# Designing a minibinder against lipoprotein LpqN

The target, LpqN from Nocardiaceae (possibly a single domain): MGAAASVARGSRRHGAPDPSTPAISLVAAAVSAACTGTRRAAVTLGDHAGGRGGRGALQDFLDGKGLRCSPCSAGDPGVPAVTVPVLPGWTRLASESFPGAWLVLTAPDAQSNVFTANAVVLHGELSERAGVDDLLDAARRSSTLLPEWREDEVSFADFHGQRSLFVSGVSTVGDSTFAVTSRFVVVERSRRQYLTQLTVTTFAERSEALATDVMVINSALDIQV

The starting minibinder, 89 residues long: RRYRYEYDAEPGTEVRLDIKIRKDDDGDTVKDVRIRKRDPDGEETEISYRFVVDPDDPNVFLFEEVKRDPGKEFRLPSRLKPKSIRVED

Structure prediction before any mutation:
């Protein structure tokens, strides 16, 4: 079982077995688990594994249709490339740190050693074509399962000419409040269907300071079809 | 390929973002991002970025350059409502 409870490289620690593994706490939407190909969400820091109540509505939708969403690898033939910009102050984590994720970026938050702002891309292929409206509706329902979720924006407008869902809001976990944005894009290429999800998570009190970064990451997401 | 985003934030505030994805003369993919904001009093500010594909990892675009209005801070509200997204060749 690929437990990817891993941390970004470059963090210092003492007495730990793997000093190259930095600590990361991610508030990942349960919706992201559907395309990872693992029993647990690909983004594992901050995961409530012991309190795993509601499976994502997206996963339930896929199960009900007998569909799978399998994570893509960059070397797979015919897979549309997915890219994001790496802004100043952001770094890419090694791909083995989060198996099942297409890529992960972090931006260190000087206010916390247990959480850093992050952007996670999941990119998976559906085993058979799904109804796009139903798929995106299920993705939206899954985002509502975040702890103490307060939804700020929902848009089903196309993204770069592709069917899409954008969701933003605030989730509260313990004493911390997080601003979360999720962009889902349904891409078709060569009769194959893919679901791409970009989730950007920051401390809510850092939202204004990071607003430009979040906008650039979300807007400059590119899926090559 | 080009994308143009228009946003509403606060009454009277407009935010526009332009993205241009192109190949340079060396065949490298470049992504230009420009954000323009106009406040209710009519003041405009701009920030522009250039990213170039990472030769060691084609899934990321590395920051190359940022340009700002001299002496001006560029700030956005934490919430932005997309108004429209246009796709251009």
């Amino acid at each position: 079982m690929g437990a990817a409870a891993s941390v970004a490289r470059g963090s210092r620690r003492h007495g730990a077995p793997d000093p190259s593994t930095p600590a990361i706490s991610l508030v990942a939407a349960a919706v992201s688990a559907a395309c990872t190909g693992t029993r647990r969400a690909a983004v594992t820091l901050g995961d409530h594994a012991g309190g795993r109540g509601g499976r994502g509505a997206l996963q339930d939708f896929l199960d009900g249709k007998g569909l799978r969403c399998s994570p893509c690898s960059a070397g797979d033939p015919g897979v549309p490339a997915v890219t994001v910009p790496v802004l100043p102050g952001w770094t890419r984590l090694a791909s083995e740190s989060f198996p099942g994720a297409w890529l992960v970026l972090t931006a260190p938050d000087a206010q916390s050693n247990v959480f850093t702002a992050n952007a996670v891309v999941l990119h998976g292929e559906l085993s058979e074509r799904a109804g796009v409206d139903d798929l995106l509706d299920a993705a939206r329902r899954s985002s509502t399962l975040l702890p103490e979720w307060r939804e700020d924006e929902v848009s089903f407008a196309d993204f770069h000419g592709q069917r899409s869902l954008f969701v933003s809001g605030v989730s509260t976990v313990g004493d911390s409040t997080f601003a979360v944005t999720s962009r889902f894009v349904v891409v078709e290429r060569s009769r194959r269907q893919y679901l791409t999800q970009l989730t950007v998570t920051t401390f809510a009190e850092r939202s204004e300071a990071l607003a430009t970064d979040v906008m650039v990451i979300n807007s400059a997401l590119d899926i090559q079809v | 390929r080009r994308y143009r985003y228009e946003y509403d934030a606060e009454p009277g505030t407009e935010v526009r973002l332009d993205i241009k994805i192109r190949k340079d003369d060396d065949g490298d993919t470049v992504k230009d991002v420009r954000i323009r904001k106009r406040d209710p009093d009519g003041e405009e500010t701009e920030i522009s970025y250039r990213f170039v594909v990472d030769p060691d990892d084609p899934n990321v675009f590395l920051f190359e350059e940022v340009k700002r209005d001299p002496g001006k801070e560029f700030r956005l509200p934490s919430r932005l409502k997309p108004k429209s997204i246009r796709v251009e060749d």

The binder's fifth strand pairs with the target's backbone at Val84 and Val86. Its side chains also cover a target helix bearing Thr212, Met215, Val216 and Ser219, and reach a target loop at His160. All structures here are computer models, and every effect on binding is predicted from them rather than measured. Each variant is compared with the parent sequence, the best design so far.

## F61L

Q: In the binder's fifth strand, Phe61 rests on target Thr83 and makes backbone hydrogen bonds to Val84 and Val86. What does leucine do here?

A: It is predicted to weaken binding. Leu61 touches target Val84 and Pro85, but loses the backbone bond to Val84, while binder Phe63 loses its bond to target Val86. The aromatic ring may help keep the paired strands aligned.

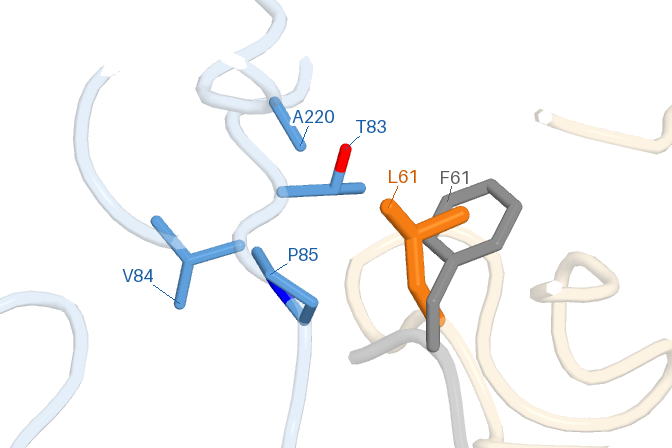
F61L beside target Thr83, Val84 and Pro85, with the old side chain gray, the new one orange and target residues blue. Only one of the repeated predictions is pictured each time, with dashes for its possible hydrogen bonds; the discussion ignores those that don't recur across predictions.

## S78A

Q: Ser78, in a binder loop, lies against target Glu208. What follows when alanine removes its hydroxyl?

A: The change is predicted to diminish binding. Ala78 makes no lasting target contact, so a small polar group may suit this acidic neighbor better.

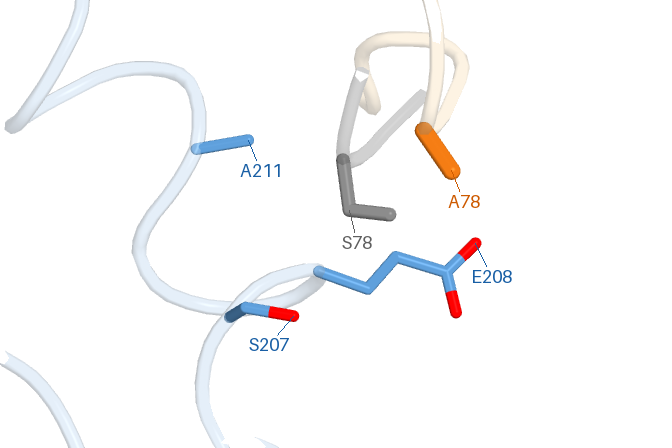
S78A near target Ser207, Glu208 and Ala211.

## L17R and L76G

Q: Binder Leu17, in the second strand, touches target Met215 and Ser219, while the binder's loop residue Leu76 covers target Ala211, Thr212 and Met215. How do arginine and glycine fare in their respective places?

A: Together they are predicted to weaken binding greatly, and no reliable bound arrangement emerges. Burying a charge and stripping hydrophobic cover from the helix could each be costly, but their effects cannot be separated.

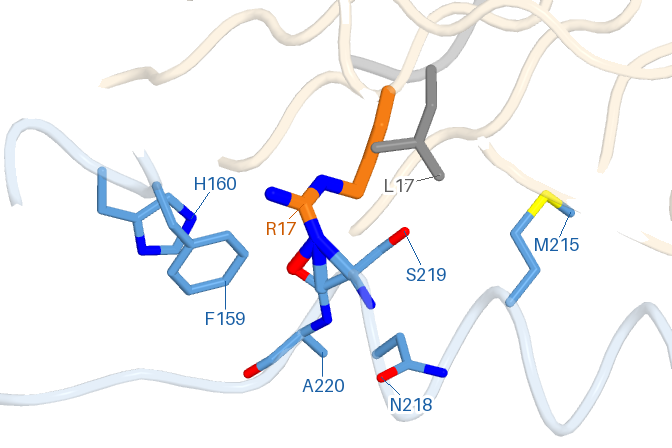
L17R with target His160, Met215 and Ser219.

## L62V and L76W

Q: Binder Leu62 touches target Val86 from the fifth strand, and binder Leu76 sits on the helix. What if the first shrinks to valine and the second grows to tryptophan?

A: This pair is predicted to diminish binding sharply. The binder's placement is too uncertain to assign contacts. Tryptophan may crowd the helix, though the valine could also contribute.

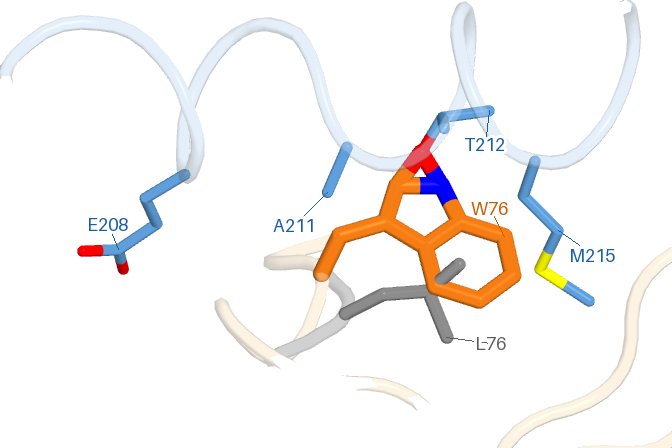
L76W with target Glu208, Ala211, Thr212 and Met215.

## F51V and L76F

Q: Phe51, in the binder's fourth strand, meets target Pro85, Leu87 and Val216. What happens when it becomes valine and the binder's helix-facing Leu76 becomes phenylalanine?

A: The variant is predicted to weaken binding severely and has no dependable docked model. Valine may leave a hollow between the target's strand and helix, and phenylalanine may fit poorly, but neither is tested alone.

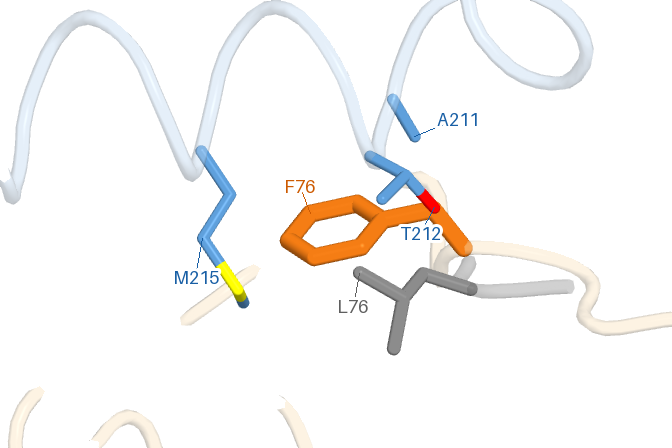
L76F, laid onto the parent's pose, beside target Ala211, Thr212 and Met215.

## L76R

Q: Binder Leu76 contacts target Ala211, Thr212 and Met215, with acidic residues nearby. How does arginine compare as the only change?

A: It is predicted to diminish binding greatly. Arg76 forms a salt bridge with target Asp213 and a hydrogen bond to the Ala209 backbone, but leaves Ala211 and Met215. Binder Tyr49 also loses target Thr212 and Val216. The polar gains apparently cannot repay the lost hydrophobic packing.

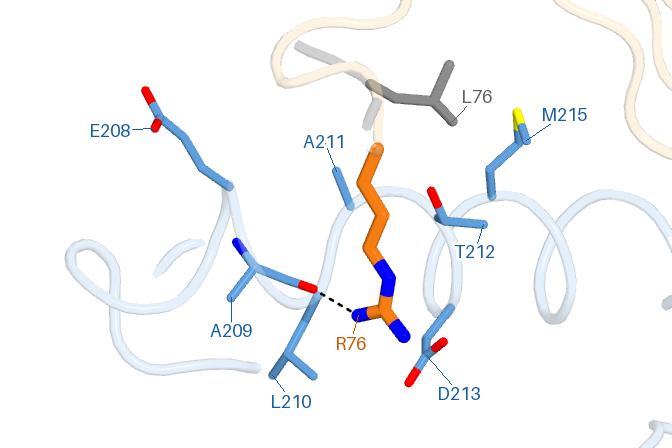
L76R among target Ala209, Thr212, Asp213 and Met215.

## Y3F and T29Q

Q: Tyr3, in the binder's first strand, leans on target His160, while Thr29 in its third strand has no consistent partner. What do phenylalanine at 3 and glutamine at 29 bring?

A: They are predicted to strengthen binding greatly, and this variant becomes the parent sequence. Phe3 stays on target His160, and the longer Gln29 hydrogen-bonds to target Gln224. Binder Arg1 gains a salt bridge to target Asp222 and binder Lys31 settles against target Thr83, although binder Tyr5 and Tyr7 lose hydrogen bonds to target Ser219. The added polar links may explain the gain, but neither change can be credited alone.

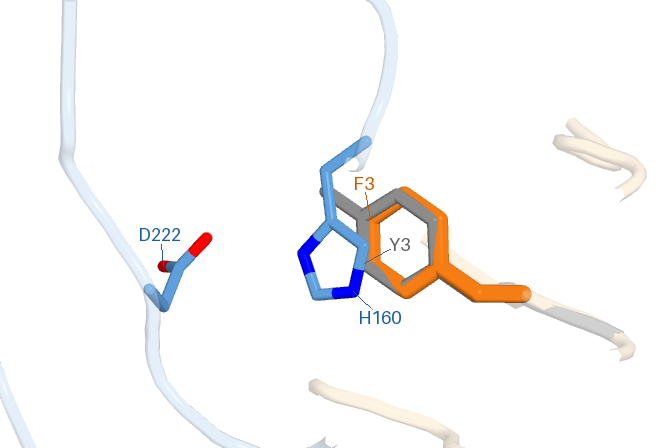
Y3F next to target His160 and Asp222.

## F61V

Q: In the new parent, binder Phe61 still touches target Thr83 and pairs with Val84 and Val86. How does valine, a residue common in strands, serve here?

A: Valine is predicted to weaken binding substantially. It touches target Thr83, Val84 and Pro85 but, like leucine, gives up the backbone bond to Val84. Binder Lys31 also stops packing against target Thr83. Side-chain shape seems to matter more here than a preference for strands.

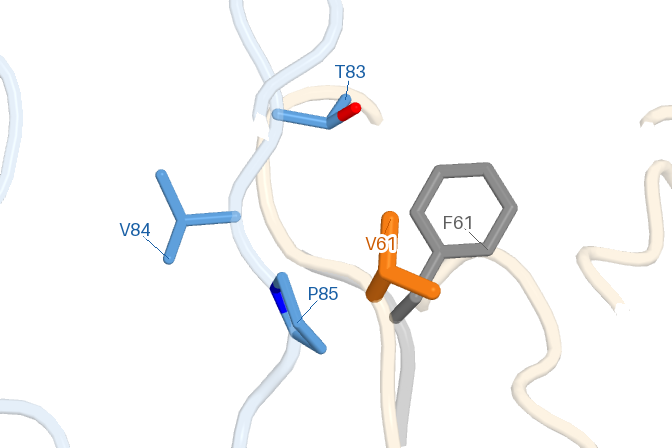
F61V against target Thr83, Val84 and Pro85.

## F3A

Q: Binder Phe3 lays its ring against target His160. What is the effect of trimming it to alanine?

A: Trimming is predicted to diminish binding sharply. Ala3 only grazes target His160, and the return of hydrogen bonds from binder Tyr5 and Tyr7 to target Ser219 does not compensate. The position probably needs enough bulk to cover the histidine.

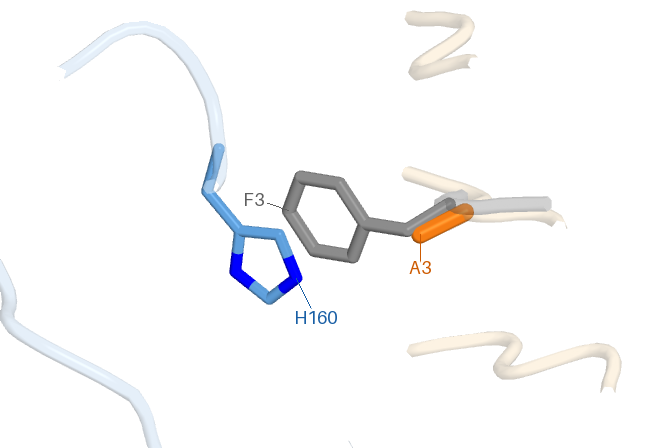
F3A facing target His160.

## R79G

Q: Arg79, in a binder loop, forms a salt bridge with target Asp152. What happens with glycine instead?

A: Predicted binding is essentially unchanged, and the parent sequence stays. The bridge disappears, while binder Leu62 and Phe63 gain contact with target Val86 and Leu87. Those gains may offset the loss, or the bridge may be worth little in competition with water.

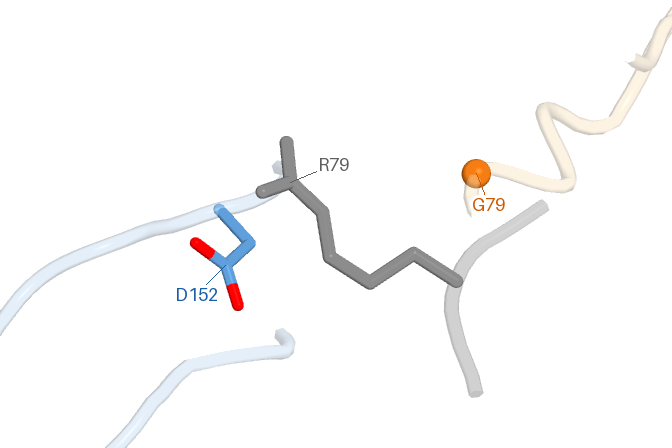
R79G near target Asp152.

## N59Q

Q: The binder's loop residue Asn59 touches target Trp102 and shares a backbone hydrogen bond with target Val84. What does glutamine's extra methylene do?

A: It is predicted to weaken binding. Gln59 keeps those contacts, reaches target Ala74, and hydrogen-bonds to target Arg92 and the Trp102 backbone. However, binder Gln29 and Lys31 lose their hydrogen bonds to target Gln224 and Thr83. The local gains seem to come at the expense of the fit elsewhere.

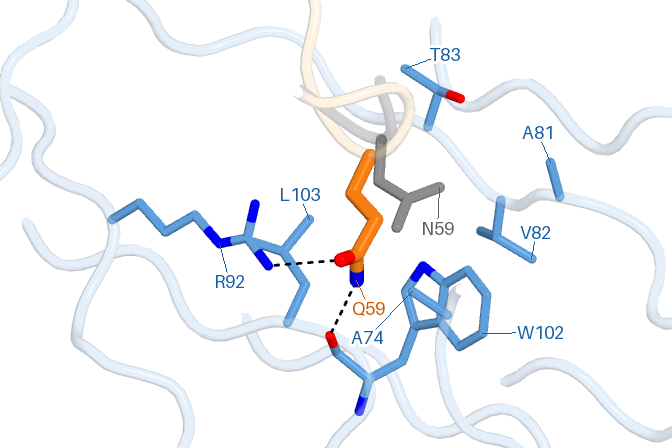
N59Q among target Ala74, Arg92 and Trp102.

## F51W and S78L

Q: Binder Phe51 nestles among target Pro85, Val86, Leu87 and Val216, while binder Ser78 now only brushes target Glu208. What if they grow to tryptophan and leucine?

A: The combination is predicted to diminish binding greatly, with no trustworthy placement of the binder. Tryptophan may overfill its space, or leucine may sit badly beside the acidic residue.

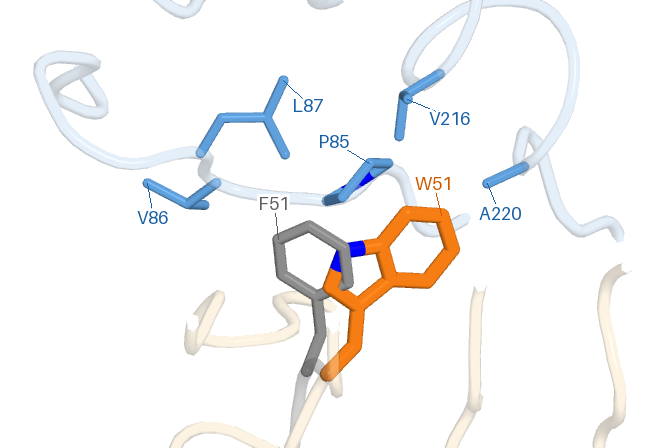
F51W with target Pro85, Val86, Leu87 and Val216.

## L62I

Q: Binder Leu62 has only a glancing contact with target Val86. How does its isomer isoleucine compare?

A: Isoleucine is predicted to weaken binding greatly. Its own contact remains faint, but binder Lys31 and Tyr49 lose packing against target Thr83 and Thr212. Branching close to the backbone might disturb the strand, though the contacts do not explain so large an effect.

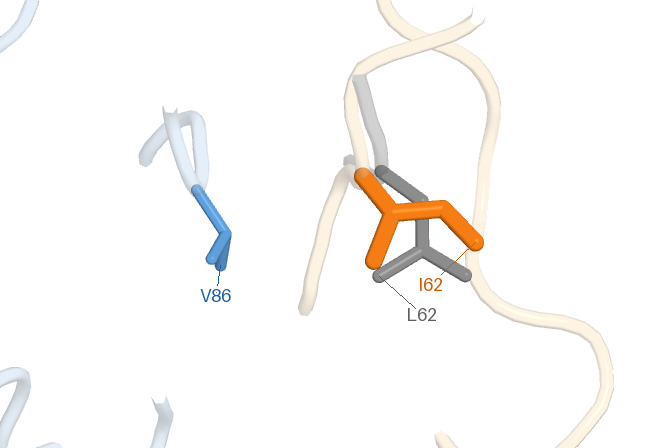
L62I beside target Val86.

## F3R and F63P

Q: Binder Phe3 covers target His160, and binder Phe63 touches target Pro88 while bonding to the Val86 backbone. What comes of arginine at 3 and proline at 63?

A: Predicted binding stays about level, and neither change is kept. Arg3 lies against target His160 and hydrogen-bonds to it and to the Leu221 backbone. Pro63 touches target Val86 and Pro88 but, lacking an amide hydrogen, loses the backbone bond. Gains at one position may balance losses at the other.

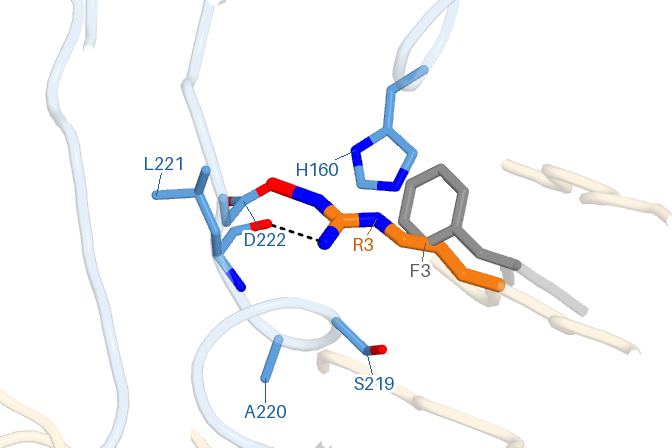
F3R near target His160, Leu221 and Asp222.

## F61V and R79N

Q: Binder Phe61 contacts target Thr83, Val84 and Val86, and binder Arg79 pairs with target Asp152. How does valine at 61 behave alongside asparagine at 79?

A: This variant is predicted to diminish binding severely. Val61 touches target Thr83 and Pro85 but loses its backbone bonds, and Asn79 finds no stable partner. Valine is the likelier cause, since it is costly alone, whereas losing the salt bridge in R79G is tolerated.

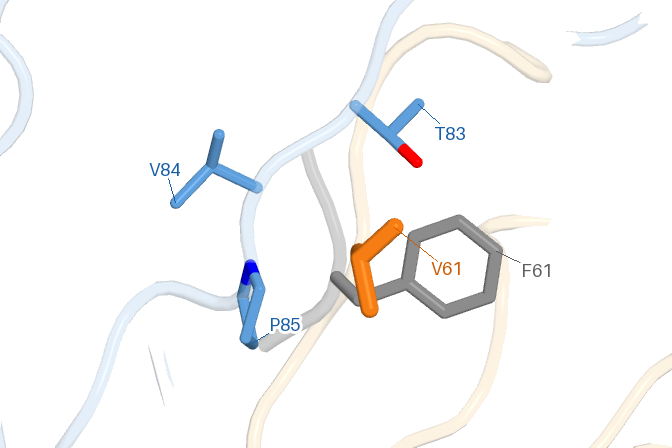
F61V alongside target Thr83, Val84 and Pro85.

## I85Q

Q: Ile85, in the binder's sixth strand, skims target Asp158. What does glutamine do in its place?

A: It is predicted to boost binding, and the change is carried forward. Gln85 hydrogen-bonds to the backbone of target Asp158, and binder Tyr5 gains a bond to the backbone of target His160, although binder Leu76 loses touch with target Thr212. An amide probably suits this loop because it can engage backbone groups that isoleucine cannot.

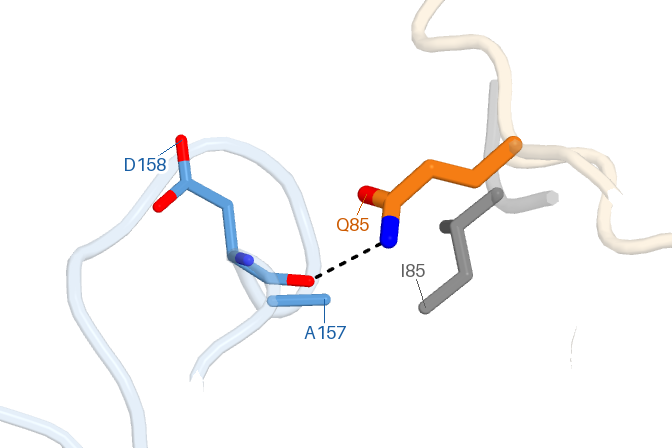
I85Q next to target Ala157 and Asp158.

## What LpqN wants from a binder

The best design overall carries Y3F, T29Q and I85Q: RRFRYEYDAEPGTEVRLDIKIRKDDDGDQVKDVRIRKRDPDGEETEISYRFVVDPDDPNVFLFEEVKRDPGKEFRLPSRLKPKSQRVED

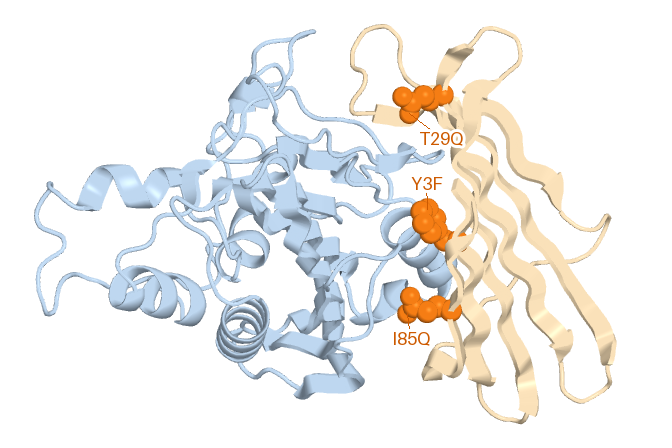
The final complex, with the target pale blue, the binder pale orange and the side chains changed from the start as orange spheres.

Together these changes are predicted to strengthen binding greatly over the start, with a confidently modelled interface.

The predictions favor a binder strand paired with target Val84 and Val86. Phenylalanine at binder position 61 does better than leucine or valine, leucine at 62 better than isoleucine, and asparagine at 59 better than glutamine.

They also favor hydrophobic cover around target Met215 and Val216, supplied by binder Leu17, Phe51 and Leu76. Arginine at 76 is disfavored on its own, while the evidence for 17 and 51 comes only from paired changes.

At the edges, the models prefer a large side chain such as binder Phe3 against target His160, and glutamines at binder positions 29 and 85 reaching target Gln224 and the Asp158 backbone, though only Gln85 is tested alone. Binder Arg79 appears dispensable, while serine is preferred to alanine at 78. Above all, the predictions advise against trading strand pairing or helix packing for extra contacts nearby.